Q: What surface does this minibinder cover on its target, a flavin reductase family protein from a Candidatus Bathyarchaeota archaeon?

The target sequence is: MKKIEVPTFRFLEETIKRMDQPGLLLVSGTSKQANVMTIGWGLPGILWGRPFFIVAVRPSRYTYQFIEETGDFTVNVPRRGMEEIVSYCGTVSGRDHNKFKEKGLTLLPSGHVKSPMIEECIIHYECKVAYKIKVVKEDLPSAIISSCYPRGDYHTLYFGEIISVHADENLNLEKD

The starting binder, 75 residues long, is: SKRQVLNDEEVIKKVQMVLARQDPGEDVAREILARLAAAAKGTGTPADVAIFERLRDLLGDPRPNQLLVVAVALQ

Backbone model:
Amino acid sequence: MKKIEVPTFRFLEETIKRMDQPGLLLVSGTSKQANVMTIGWGLPGILWGRPFFIVAVRPSRYTYQFIEETGDFTVNVPRRGMEEIVSYCGTVSGRDHNKFKEKGLTLLPSGHVKSPMIEECIIHYECKVAYKIKVVKEDLPSAIISSCYPRGDYHTLYFGEIISVHADENLNLEKD
Amino acid sequence: SKRQVLNDEEVIKKVQMVLARQDPGEDVAREILARLAAAAKGTGTPADVAIFERLRDLLGDPRPNQLLVVAVALQ
């Protein structure tokens, strides 16, 4: 599908809806070696007068080392019908699996970041890490520690400045 | 809401969808899915079998509470 550049927040509402169900696909790496994981949490918005997509990644996830190495990532909004692929990418480690090959995902070069995009997805956010912080246990309510961090492994929040957004030409959100 | 009757594979797939969005960590996700797979086949602990049957009931609701599903699966 031909990709066209779109205004940064043209598809904000749909991006948030699909992050909730079924989740979005976070990619980091290079065209030669990249990794994918599912994210169900993220904060697109405005910070420091610029558009951002904040994502949360546990240090234990394989993708973590890719983001640390490249300093960038893409957020890819799945097409309808990709729910099984999204579930797989969130529960299976890329250490042990080539998830792109196993699920028939095609990597496209990005225009502004090292990390590739996933062609089968409909909307793509190219993001450059401008800042990161590790979630601090002492700053969390005990309920969140109990529900999200019973074994530690506190997320790093990566503040990705949105450099460019692409979407399928003639995108029909009801069908795609 | 209309209650669905889910087969064993459908229950596990729906839990996998919830886990993927909740990001409990790869080891935790693997452990939960393995315990539910064993429970579905009758080789799990009685507690895990009970959790699996509760998940079948909860996920039969067209709009299940995602946090409740994860909490029940982690018990």
């Amino acid at each position: 599908m031909k990709k066209i550049e779109v205004p940064t927040f043209r598809f904000l509402e749909e991006t948030i809806k699909r992050m909730d169900q079924p989740g979005l696909l976070l990619v980091s790496g290079t065209s030669k070696q990249a990794n994918v994981m599912t994210i169900g949490w993220g904060l697109p918005g405005i910070l420091w007068g610029r558009p951002f997509f904040i994502v949360a990644v546990r240090p234990s996830r394989y993708t973590y080392q890719f983001i640390e190495e490249t300093g960038d990532f893409t957020v890819n909004v799945p097409r309808r019908g990709m729910e099984e692929i999204v579930s797989y990418c969130g529960t299976v480690s890329g250490r042990d699996h080539n998830k792109f090959k196993e699920k028939g995902l095609t990597l496209l070069p990005s225009g502004h970041v090292k990390s590739p995009m996933i062609e089968e997805c409909i909307i793509h956010y190219e993001c450059k890490v401008a800042y990161k912080i590790k979630v601090v246990k002492e700053d969390l309510p005990s309920a969140i520690i109990s529900s999200c961090y019973p074994r530690g492994d506190y997320h790093t929040l990566y503040f990705g400045e949105i450099i460019s957004v692409h979407a399928d030409e003639n995108l029909n959100l009801e069908k795609d | 809401s209309k209650r669905q009757v889910l087969n064993d594979e459908e229950v596990i797939k729906k839990v996998q969808m919830v886990l993927a969005r909740q990001d409990p960590g790869e080891d935790v996700a693997r452990e939960i899915l393995a315990r539910l797979a064993a429970a579905a086949k009758g080789t799990g602990t009685p507690a895990d079998v009970a959790i699996f049957e509760r998940l079948r009931d909860l996920l039969g609701d067209p709009r299940p509470n995602q946090l409740l599903v994860v909490a029940v699966a982690l018990q």

A: It covers a patch made mostly of loops and helix. Binder helix 1 lies against target residues D20 to G23, T38, S87, G90 and T91. The following loop and helix 2 face a positively charged area formed by the target's R58, R61, R95 and R151. All structures and binding effects here are computed, and only experiments could confirm them.

Q: Each step is compared with the parent, the best design so far. What do the binder replacements Q16->R and L74->Q do?

A: The predicted effect is strongly negative. In the parent, Q16 in helix 1 rests on target S87 and T91 and hydrogen-bonds to the latter, while L74 in helix 4 has no stable contact. The variant cannot be placed reliably on the target, so the cause is unclear.

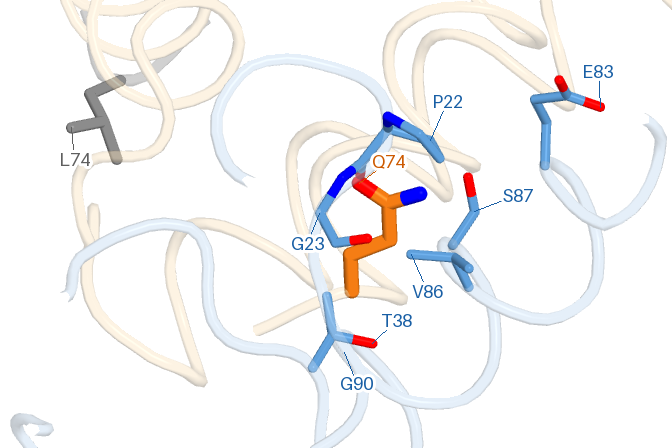
L74->Q, with the variant laid onto the parent's pose, shows the old side chain in gray, the new in orange, and target residues including P22, T38 and S87 in blue. Only one of the repeated predictions is pictured each time, with dashes for its possible hydrogen bonds; a bond that most other predictions lack is treated as absent in the text.

Q: What about Q16->L with D23->L?

A: This variant is predicted to bind far worse, and its position is uncertain. The parent's D23, in the loop after helix 1, forms salt bridges with target R58 and R61 and a hydrogen bond with target H155. A leucine side chain can supply neither these nor the hydrogen bond of Q16, so either replacement could contribute.

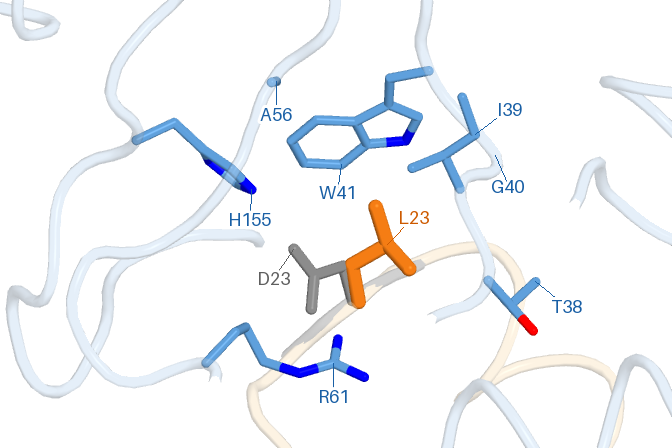
D23->L is shown with target residues including W41, R61 and H155.

Q: And G25->E with L33->H?

A: The pair is predicted to be very harmful. The loop residue G25 only grazes target R58, and L33 in helix 2 leans on target T91. No dependable complex emerges afterward. The loop may need glycine's flexibility, or the more polar histidine may fit poorly in place of leucine.

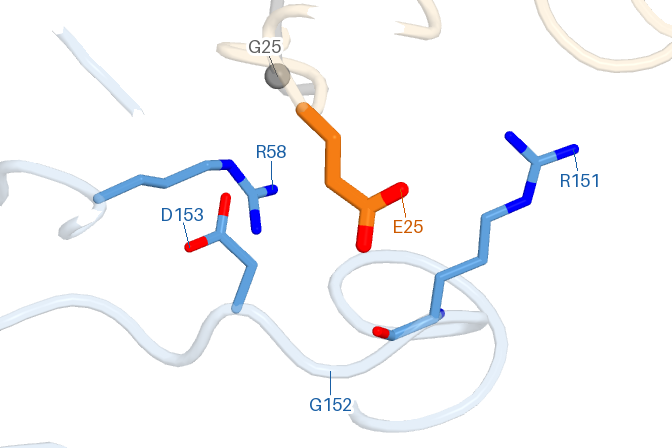
G25->E is shown with target R58, R151, G152 and D153.

Q: How do D23->Y and P24->W fare?

A: Their predicted effect is strongly negative, with no clear binding arrangement. Tyrosine removes the charge that pairs with target R58 and R61. Tryptophan replaces a proline that hardly reaches target R58 but may shape the loop. Lost charge and added bulk are both plausible causes.

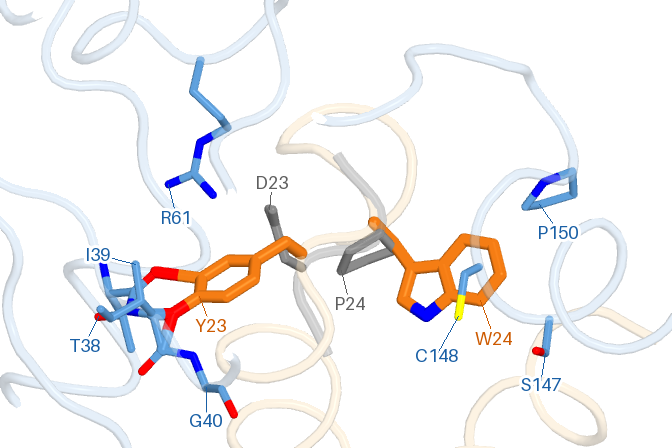
D23->Y and P24->W appear with target residues including T38, R61 and C148.

Q: What happens with A20->Y and R21->K in helix 1?

A: The design is predicted to bind worse. Tyrosine keeps alanine's contacts with target T38, S87 and G90, adding target V86 and a hydrogen bond to the backbone of target P22. Lysine keeps arginine's bond to the backbone of target D20 but loses its packing along target Q21, P22 and G23. Q16 also leaves target S87, and L33 leaves target T91, so the losses may outweigh the gains.

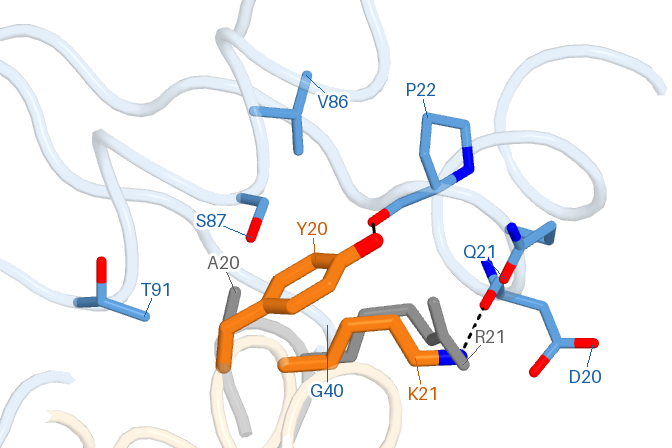
A20->Y and R21->K appear with target residues including D20, P22, V86 and S87.

Q: What if R21->K comes with Q66->L instead?

A: That is predicted to be very harmful, and the binder has no reliable placement. Q66 in helix 4 only brushes target D20 in the parent. Lysine may be a poor substitute for arginine's broad, flat tip, but neither step tests it alone.

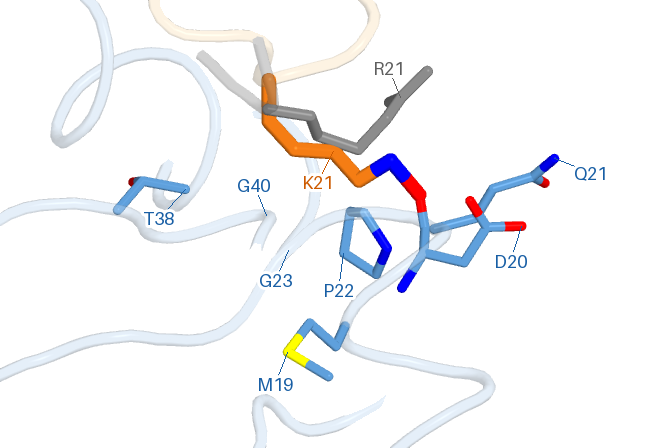
R21->K is shown with target M19 to G23, T38 and G40.

Q: What comes of Q16->R with A71->R?

A: The predicted effect is positive, and this becomes the parent. R16 still lies on target S87 and T91, though without glutamine's hydrogen bond. Position 71 in helix 4 has no lasting contact before or after. Elsewhere, Q22 in helix 1 gains a hydrogen bond to target W41. That may help, but neither replacement can be credited separately.

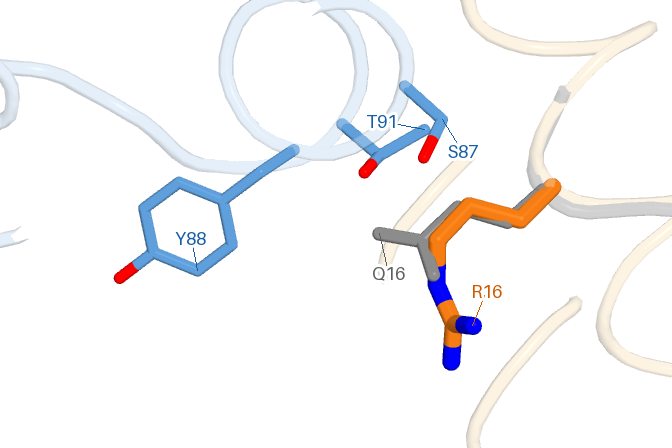
Q16->R is shown with target S87, Y88 and T91.

Q: On that parent, what do Q22->I and L67->W do?

A: The variant is predicted to bind far worse. Isoleucine loses the hydrogen bond to target W41 and scarcely meets it. In helix 4, tryptophan extends leucine's contact with target C148 to target W41 and S147, while R21 loses its packing on target G23. The extra nonpolar contact apparently fails to compensate.

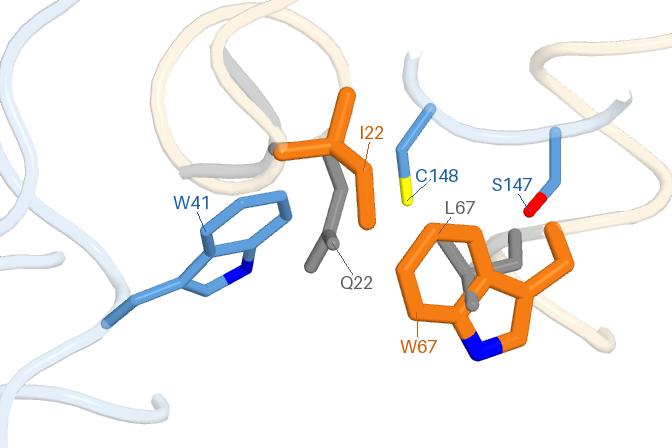
L67->W and Q22->I appear with target W41, S147 and C148.

Q: And D23->H with Q66->Y?

A: The predicted effect is strongly negative, leaving no trustworthy pose. Histidine lacks the negative charge that suits target R58 and R61, which fits the other replacements of D23. A bulky tyrosine at position 66, where glutamine skims target D20, could also matter.

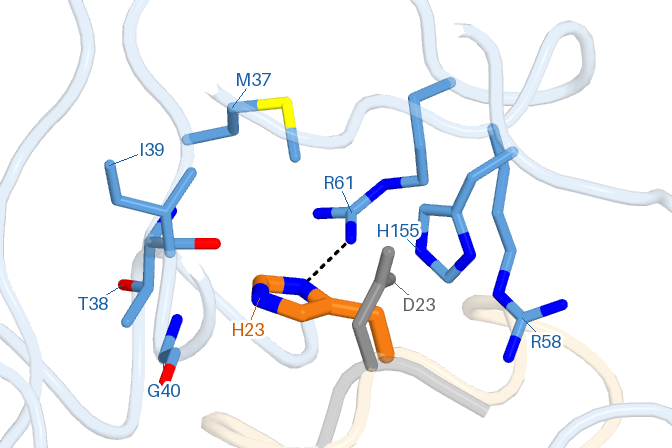
D23->H is shown with target residues including R58, R61 and H155.

Q: What about the reversal R16->Q, together with E26->F?

A: This step is predicted to be harmful. Q16 regains its hydrogen bond to target T91 but loses contact with target S87. The parent's E26, in helix 2, makes salt bridges with target R61 and R95 and hydrogen bonds with target S93 and the backbone of target Y62. Phenylalanine offers only packing, against target R61, T91, V92 and S93. Although R21 gains contact with target G40, the result suggests that an acid suits this arginine-rich spot better.

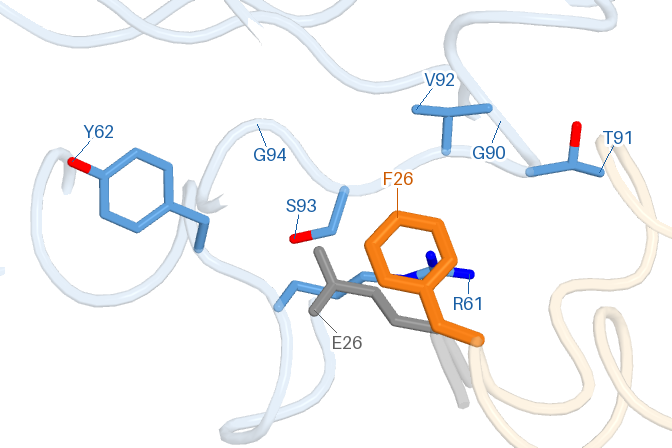
E26->F is shown with target R61, Y62 and G90 to G94.

Q: How do A20->D and A29->S turn out?

A: They are predicted to be very harmful, and the complex becomes uncertain. A20 fits against target T38, S87 and G90, where aspartate would probably bury a charge with no partner. A29 in helix 2 has only marginal contact with target T91 in this parent.

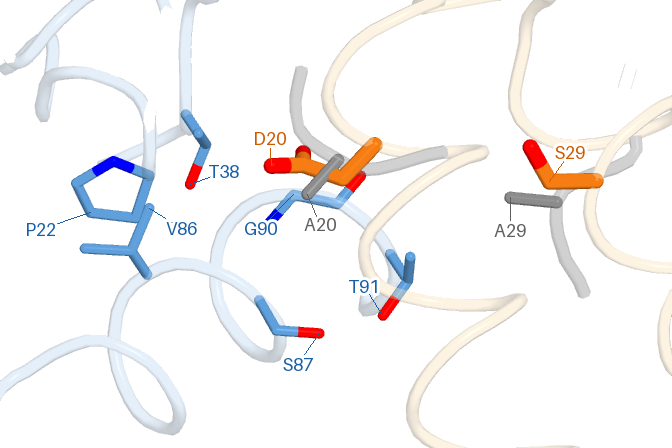
A20->D and A29->S appear with target residues including T38, S87, G90 and T91.

Q: What do Q22->F and P24->D give?

A: They give a design predicted to bind far worse. Phenylalanine trades the hydrogen bond to target W41 for packing on target W41 and C148. D24, like proline, hardly engages target R58 and forms no salt bridge. E26 gains contact with target V92 while A20 loses target T38, suggesting that the binder sits differently.

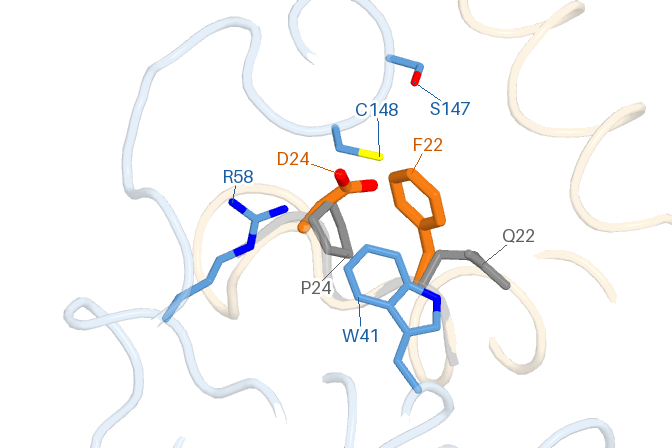
Q22->F and P24->D appear with target W41, R58, S147 and C148.

Q: And A29->S with I51->K?

A: This pair is predicted to be harmless, with about the same binding, so the parent stays. Serine grazes target T91 as alanine does, and position 51 in helix 3 has no regular contact either way. The tolerance of A29->S here points to A20->D as the likelier problem in the earlier pair.

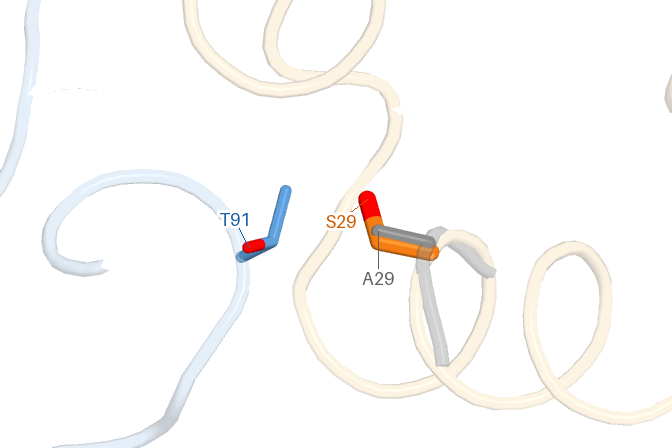
A29->S is shown with target T91.

Q: What follows from D23->A and V70->R?

A: The predicted effect is strongly negative. Alanine keeps the backbone hydrogen bond to target R58 but loses the salt bridges and the bond to target H155. In helix 4, R70 brushes target W41, S147 and C148, where valine has no stable contact. Q22 gains packing on target W41 and L74 on target P150, while A20 loses target T38. The backbone bond seems insufficient without the acidic side chain.

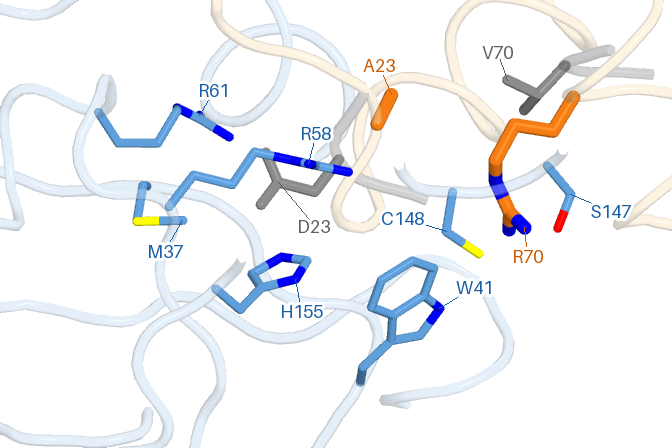
D23->A and V70->R appear with target residues including W41, R58, R61 and H155.

Q: How about R16->K with G25->D?

A: Together they are predicted to be very harmful. Lysine preserves the packing on target S87 and T91. Aspartate, replacing a glycine that skims target R58, lands near target D153, and the like charges probably repel. R71 gains contact with target S147, but A20 again parts from target T38.

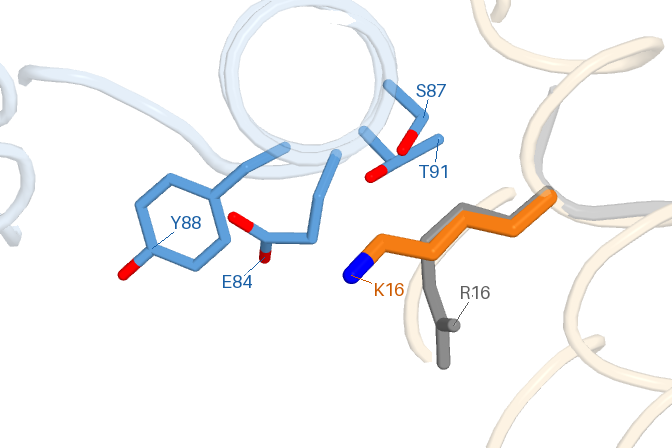
R16->K is shown with target E84, S87, Y88 and T91.

Q: And R16->Y with Q22->E?

A: This variant is predicted to bind far worse. Tyrosine stays on target S87 and T91 and adds a hydrogen bond to the backbone of target Y88. Glutamate loses the bond to target W41, only grazing it and target R58. The disturbance seems to spread: A20 loses target T38, and D23 loses its packing on target R58 and its bond to target H155.

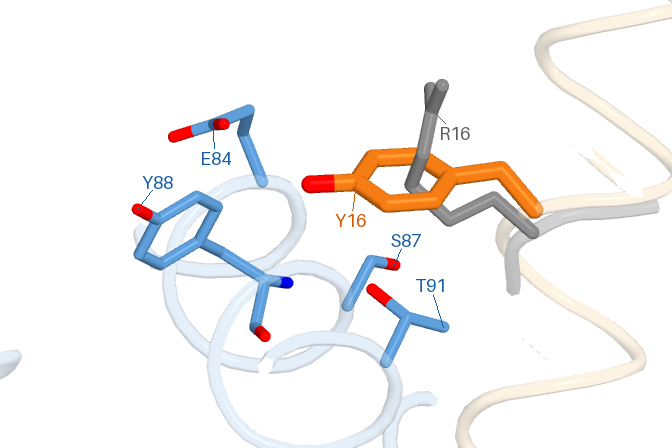
R16->Y is shown with target E84, S87, Y88 and T91.

Q: What do R30->E and L74->Q do?

A: They are predicted to be helpful, and both are kept. In helix 2, R30 has no consistent contact, whereas E30 lightly touches target T91 and S93. L74 brushes target P150, and Q74 brushes target R151 as well. Such faint contacts do not explain the gain, though swapping a positive charge for a negative one may suit this arginine-rich surface.

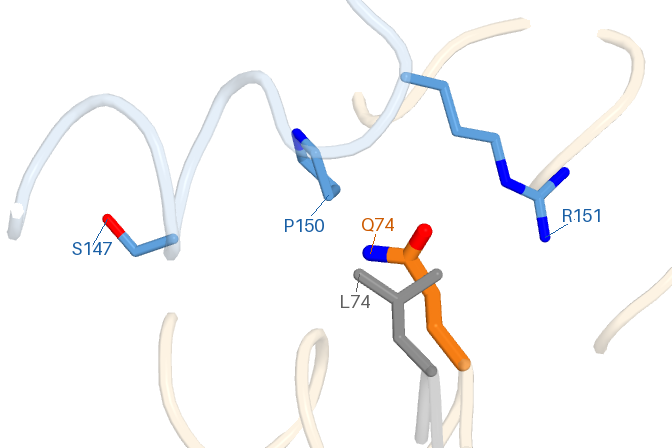
L74->Q is shown with target S147, P150 and R151.

Q: Which design comes out best overall?

A: The one carrying Q16->R, R30->E, A71->R and L74->Q. It is predicted to bind far better than the start, with a confidently modelled interface. Q16->R and L74->Q are predicted to be very harmful as a pair on the starting binder, so their effect appears to depend on the other replacements.

Its sequence is: SKRQVLNDEEVIKKVRMVLARQDPGEDVAEEILARLAAAAKGTGTPADVAIFERLRDLLGDPRPNQLLVVRVAQQ

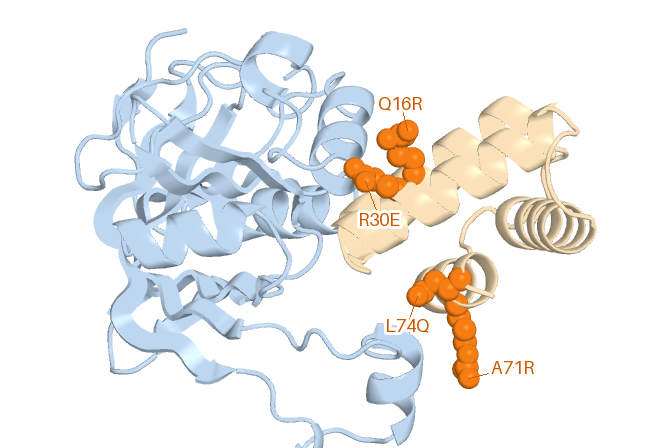
The whole final complex shows the target in pale blue, the binder in pale orange, and side chains that differ from the start as orange spheres.

Q: What does this target want from a binder?

A: The predictions favor acids facing its arginines: D23 with target R58 and R61, E26 with target R61 and R95, and E31, which no step varies, with target R151. In helix 1 they favor a small A20 against target T38, R21 along target D20 to G23, and Q22 hydrogen-bonded to target W41. The long side chain of R16 lies over target S87 and T91, hydrogen-bonding to the latter in the final design. Nonpolar V28, L33 and L67 add packing on target R151, T91 and C148, respectively.

Because the replacements come in pairs, single-position preferences remain inferences. With that caution, the predictions favor keeping G25 and P24 in the loop and avoiding bulk or charge at position 20, lysine at 21, and acids at 22 or 25. They also disfavor trading the polar bonds at positions 22, 23 and 26 for nonpolar packing.